Target, a DUF1922 domain-containing protein from a Candidatus Bathyarchaeota archaeon: MVSNRRRGFIIVRCPYCSNLSIAKISYRSRSCSFCGRRFTISQATIVKYADDARMASEIVRSLKKRLRV

Starting antibody Fv, with heavy and light chains each numbered sequentially: VH: QVQLQQSGAELMKPGASVKISCKATGYTFTDYYMEWVKQRPGHGLEWIGEIDPDDGDTHYNEKFKGKATFTADKSSNTAYMQLSSLTSEDSAVYYCARHRPYLFPLTLYWGQGTSVTVSS VL: DIKMTQSPSSMYASLGERVTITCKASQDIYNNLNWFQQKPGKSPKTLIYRASNLKDGVPSRFSGSGSGQDYSLTISSLEYEDMGIYYCLQLLKYPRTFGSGTKLEIK

All structures and changes in binding here are predictions, not measurements.

## Variant 1

Problem: Heavy L106 grazes target R13 and S18, light L92 contacts target P15 and T45, and light K93 contacts target S42 and Q43. How does heavy L106D + light L92Y + light K93Q compare with the reference, initially the starting design?

Solution: Its predicted binding falls short of the reference. Its placement is uncertain, and no single swap can be blamed.

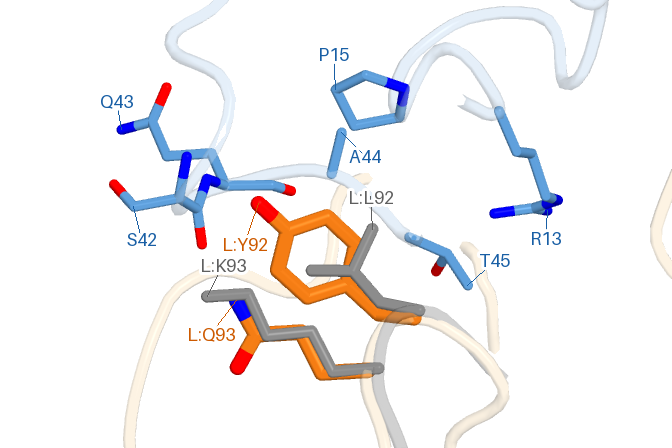
Light L92Y + light K93Q overlaid on the reference pose near target P15, Q43 and T45, with old side chains gray, new ones orange and target residues blue. Each close-up shows one of several predicted models, with close polar atoms joined by dashes; the discussion ignores those that don't recur across predictions.

## Variant 2

Problem: Heavy T28 has no steady contact, heavy Y102 rests on target L20 and L63, and light Y30 on target P15 and Y16. What would you anticipate from heavy T28D + heavy Y102H + light Y30N?

Solution: A large predicted decline, with no reliable pose. Shrinking both tyrosines may sacrifice nonpolar contact.

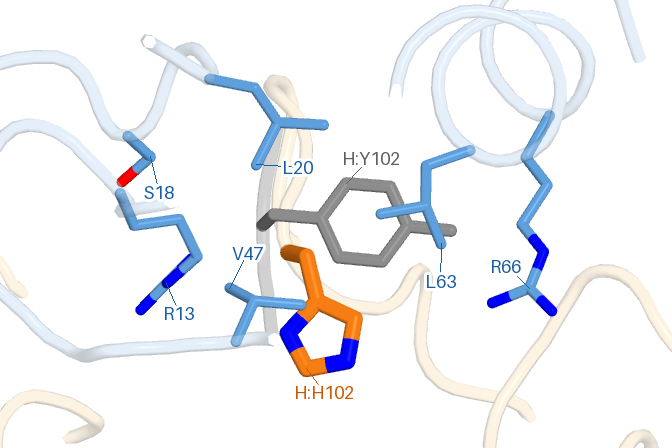
Heavy Y102H near target L20 and L63.

## Variant 3

Problem: Heavy L103 touches target N19, K64 and L67 and shares a backbone hydrogen bond with target S18. Light Y94 meets target T45, which light R96 grazes. Does binding drop after heavy L103G + light Y94H + light R96W?

Solution: No, predicted binding rises, and this becomes the reference. Heavy G103 gives up side-chain packing but bonds further to target S18, both light positions stay by target T45, and heavy Y32 and Y33 gain target L67 and V47, respectively. Glycine may let the loop settle closer, though its effect is not isolated.

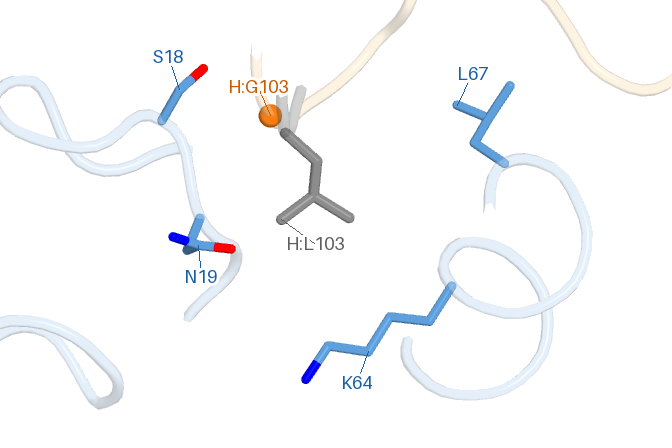
Heavy L103G near target S18, N19, K64 and L67.

## Variant 4

Problem: Heavy Y33 lies against target V47 and hydrogen-bonds to its backbone. Is heavy Y33K beneficial, detrimental or neutral?

Solution: Strongly detrimental in the prediction, with the pose unresolved. Lysine probably forfeits ring packing while bringing positive charge near target K48 and R66.

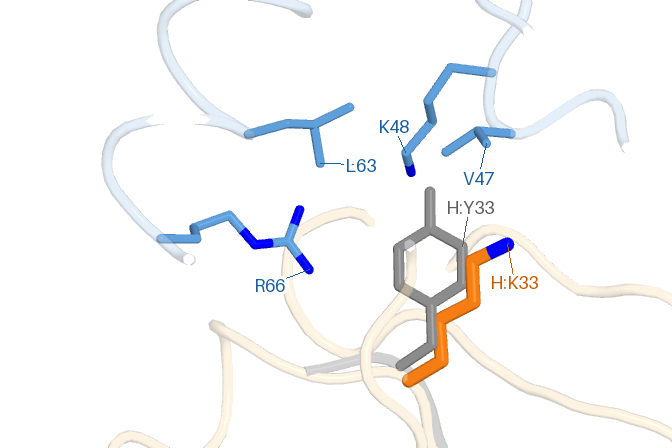
Heavy Y33K near target V47, K48 and R66.

## Variant 5

Problem: Heavy D52 forms salt bridges with target K48 and R66, light Y30 covers target P15 and Y16, and the light L92 backbone bonds to target T45. What does heavy D52L + light Y30W + light L92P do to affinity?

Solution: It sharply lowers predicted affinity. No dependable structure emerges, but leucine cannot form salt bridges and proline lacks a backbone hydrogen-bond donor, so either could contribute.

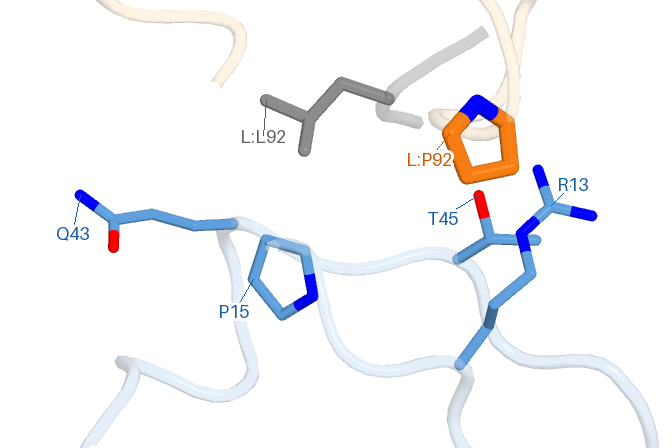
Light L92P overlaid on the reference pose near target P15, Q43 and T45.

## Variant 6

Problem: Heavy Y32 touches target L67, and heavy D52 pairs with target K48 and R66. How does heavy Y32E + heavy D52E compare with the reference?

Solution: It falls far short in predicted binding, and its contacts are uncertain. Charge may suit the target leucine poorly, or the longer acid at heavy 52 may misalign the salt bridges.

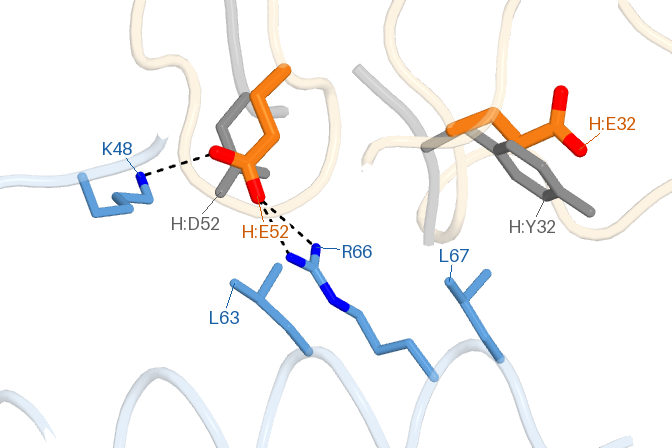
Heavy Y32E + heavy D52E near target K48, R66 and L67.

## Variant 7

Problem: The backbones of light L91 and L92 bond to target R13 and T45, respectively. What would you expect from light L91H + light L92F?

Solution: A steep computed decline, without a trustworthy pose. The rings may crowd the loop and displace those bonds.

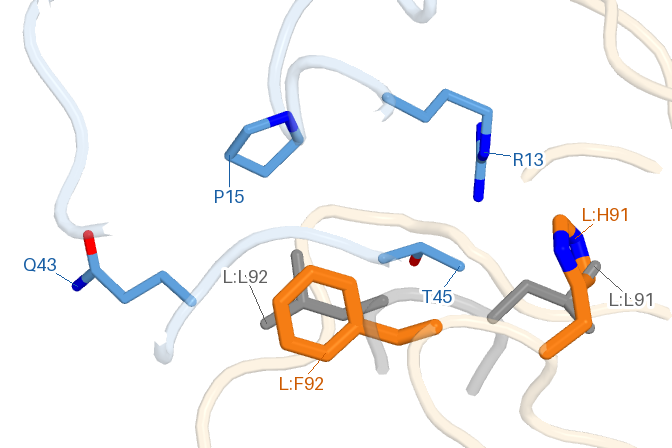
Light L91H + light L92F near target R13, P15 and T45.

## Variant 8

Problem: Heavy R100 touches target L67 and bonds to its backbone, light Y30 covers target P15 and Y16, and light L91 bonds to target R13. Does heavy R100K + light Y30Q + light L91M weaken binding?

Solution: No, predicted binding stays about level, and the reference stands. Each new residue keeps its partners, although some hydrogen bonds go, including that to target L67, and light R50 gains one to target P15. These positions apparently tolerate side chains that preserve their main contacts.

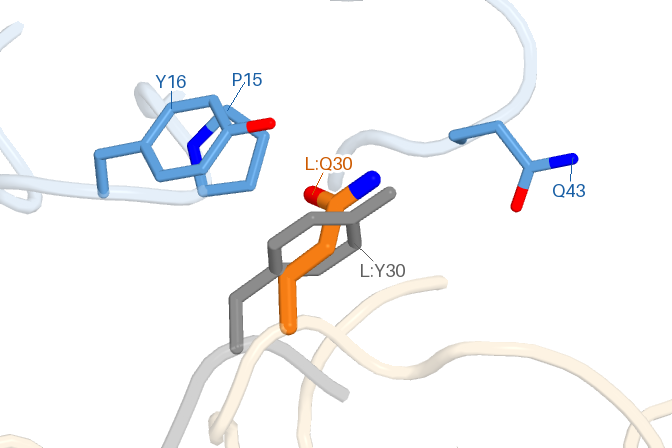
Light Y30Q near target P15 and Y16.

## Variant 9

Problem: Heavy H99 and the light L91 backbone both hydrogen-bond to target R13. Choose a label for heavy H99Y + light L91D: beneficial, detrimental or neutral.

Solution: Detrimental, by a wide predicted margin, with no clear placement. Tyrosine's bulk or a partly buried aspartate might outweigh any attraction to the target arginine.

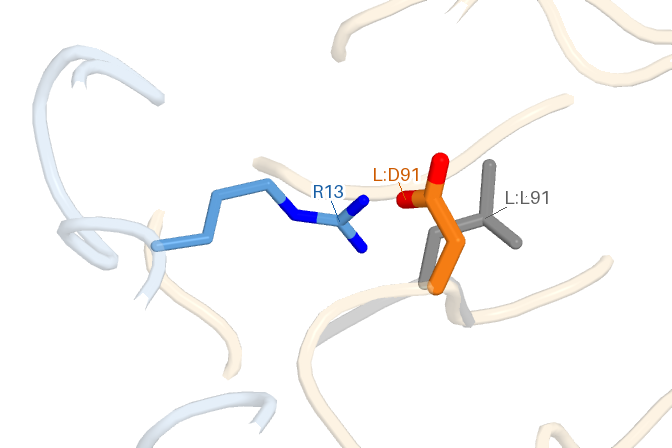
Light L91D overlaid on the reference pose near target R13.

## Variant 10

Problem: Heavy D52 bridges target K48 and R66. What does heavy D52F do to affinity?

Solution: It greatly lowers modelled affinity. The pose is unresolved, but this lone swap suggests that a bulky, uncharged ring cannot replace a small acid between positive charges.

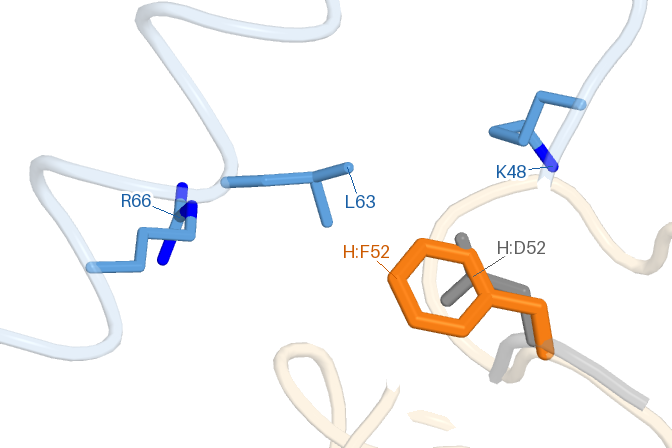
Heavy D52F near target K48 and R66.

## Variant 11

Problem: The heavy T30 backbone bonds to target R66, heavy Y102 nestles among target L20, L63, K64 and L67, and heavy L106 touches target R13 and S18. How does heavy T30I + heavy Y102R + heavy L106D measure up?

Solution: Its predicted binding trails the reference badly, and it cannot be placed reliably. Putting charges where uncharged side chains pack is a plausible cause.

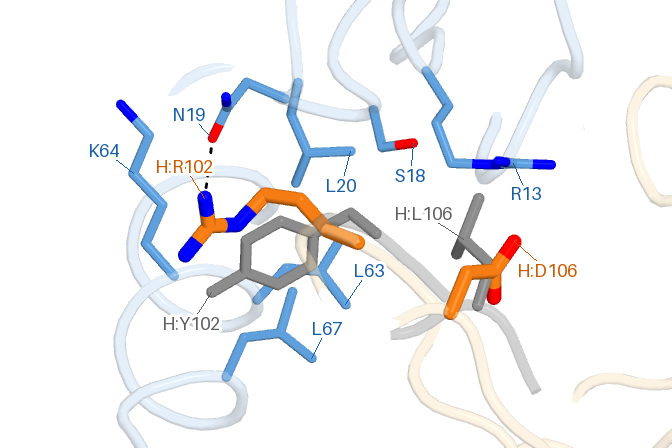
Heavy Y102R + heavy L106D near target R13, L20 and L63.

## Variant 12

Problem: Heavy G103 bonds to target S18, light K93 bonds to the target S42 backbone, and light H94 touches target T45. What would you anticipate from heavy G103L + light K93M + light H94Y?

Solution: A large predicted decline. Heavy L103 keeps target S18 and adds target L67, while light Y94 keeps target T45. Light M93 trades its bond for packing against target S42 and Q43, and heavy H99 loses its bond to target R13. Those losses may matter, but the contacts do not fully explain the drop.

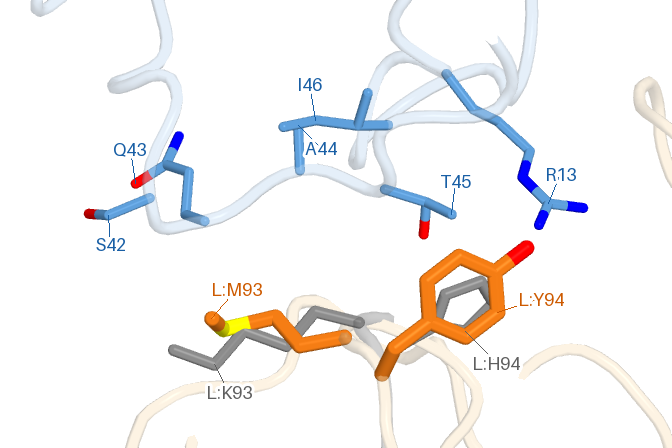
Light K93M + light H94Y near target S42, Q43 and T45.

## Variant 13

Problem: Heavy R100 contacts target L67, heavy Y102 lies between target L20 and the helix around L63, and light L92 meets target P15, Q43 and T45. Does binding fall with heavy R100Y + heavy Y102L + light L92Y?

Solution: Yes, predicted binding falls steeply, leaving the pose in doubt. Leucine cannot reproduce tyrosine's hydrogen bonds to the target helix, though either new ring could also be responsible.

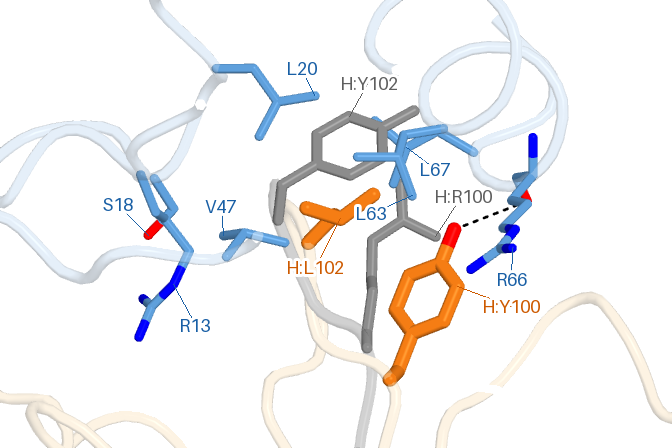
Heavy R100Y + heavy Y102L near target L20, L63 and L67.

## Variant 14

Problem: Heavy L106 sits against target R13 and S18. Is heavy L106Y beneficial, detrimental or neutral?

Solution: Beneficial in the prediction, making this the reference. The tyrosine leans on target R13, which gains a hydrogen bond to light N32 and loses those to heavy H99 and P101. Heavy Y102 also loses its bond to target K64. A ring may suit arginine's flat, charged end, offering packing that the aspartate tried earlier lacks.

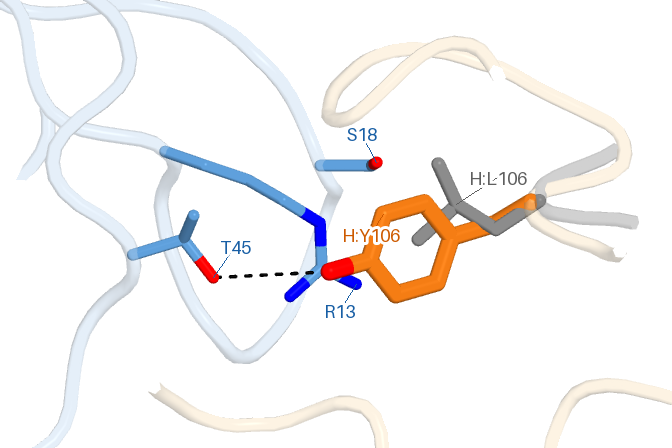
Heavy L106Y near target R13 and S18.

## Variant 15

Problem: Heavy Y102 touches target L20, V47, L63 and L67, and light R50 bonds to the target Y16 backbone. What does heavy Y102R + light R50K do to affinity?

Solution: It lowers predicted affinity severely. Heavy R102 retains only target L20, light K50 bonds to target S18 instead, heavy D54 loses target R66, and heavy G103 loses its bond to the target S18 backbone. Arginine probably fits the nonpolar patch poorly, though the swaps are not separated.

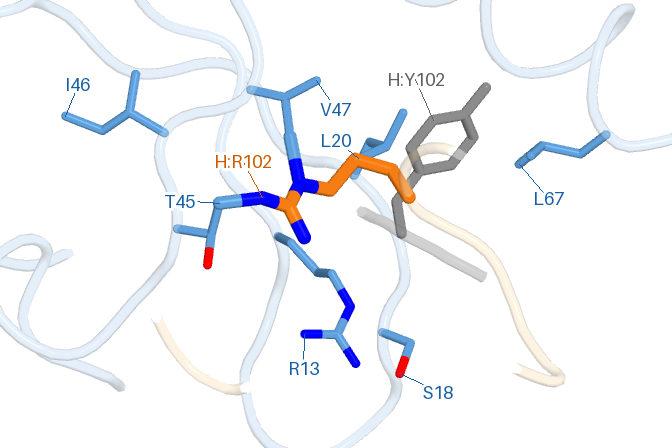
Heavy Y102R near target L20, V47 and L67.

## Variant 16

Problem: Heavy H99 now lacks a steady contact, and light Y30 covers target P15 and Y16. How does heavy H99K + light Y30R compare with the reference?

Solution: It outperforms the reference in predicted binding and replaces it. Light R30 keeps the packing and adds a hydrogen bond to target Y16, while heavy K99 finds no lasting partner. Heavy H59 and P101 gain target V47 and L63, respectively, and light K93 loses its bond to target S42. The new bond may help, but neither swap is tested alone.

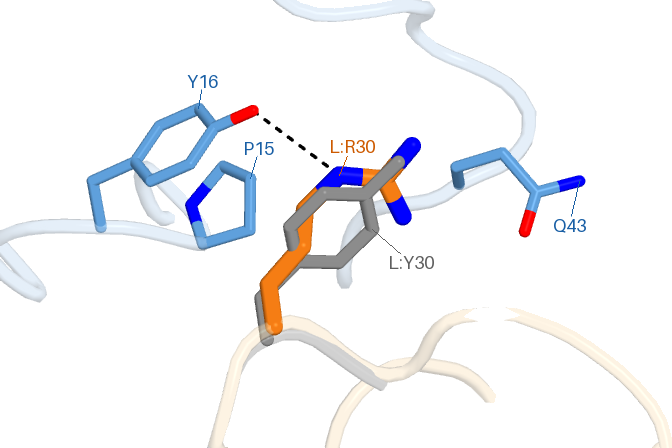
Light Y30R near target P15 and Y16.

## Variant 17

Problem: Heavy R100 rests against target L67. What would you expect from heavy R100Y?

Solution: A large computed decline, with no settled pose. Since lysine is tolerated in variant 8, this position may prefer a flexible, positive side chain to a rigid ring.

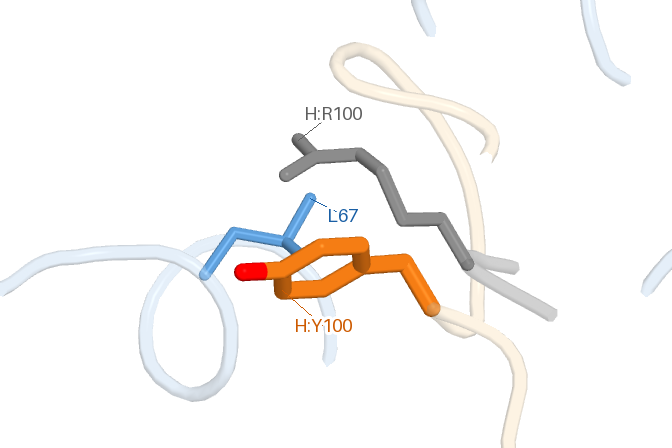
Heavy R100Y near target L67.

## What the predictions favor

The best design is variant 16, predicted to bind far better than the start. It carries heavy H99K + L103G + L106Y and light Y30R + Y94H + R96W.

Its sequence: VH: QVQLQQSGAELMKPGASVKISCKATGYTFTDYYMEWVKQRPGHGLEWIGEIDPDDGDTHYNEKFKGKATFTADKSSNTAYMQLSSLTSEDSAVYYCARKRPYGFPYTLYWGQGTSVTVSS VL: DIKMTQSPSSMYASLGERVTITCKASQDIRNNLNWFQQKPGKSPKTLIYRASNLKDGVPSRFSGSGSGQDYSLTISSLEYEDMGIYYCLQLLKHPWTFGSGTKLEIK

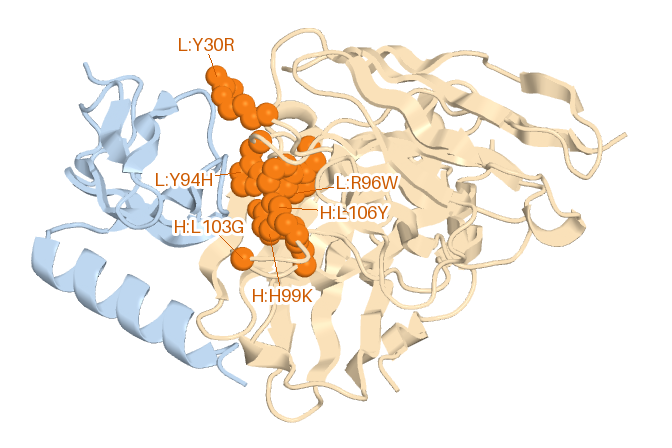
The final complex, with the target pale blue, the binder pale orange and changed side chains as orange spheres.

The predictions favor acids at heavy 52, 54, 55 and 57, facing target K48 and R66. They also favor tyrosine at heavy 33 against target V47, at heavy 102 against target L20 and L63, and at heavy 106 against target R13. Heavy 100 appears to suit arginine or lysine.

Backbone bonds from heavy G103 to target S18, and from light L91 and L92 to target R13 and T45, also support the modelled interface. Glycine at heavy 103 and arginine at light 30 are favored, though only in combination with other swaps.

The clearest things to avoid are lysine at heavy 33, phenylalanine at heavy 52 and tyrosine at heavy 100. Combined swaps also argue against replacing heavy Y102, placing aspartate at heavy 106, or putting a ring at light 92.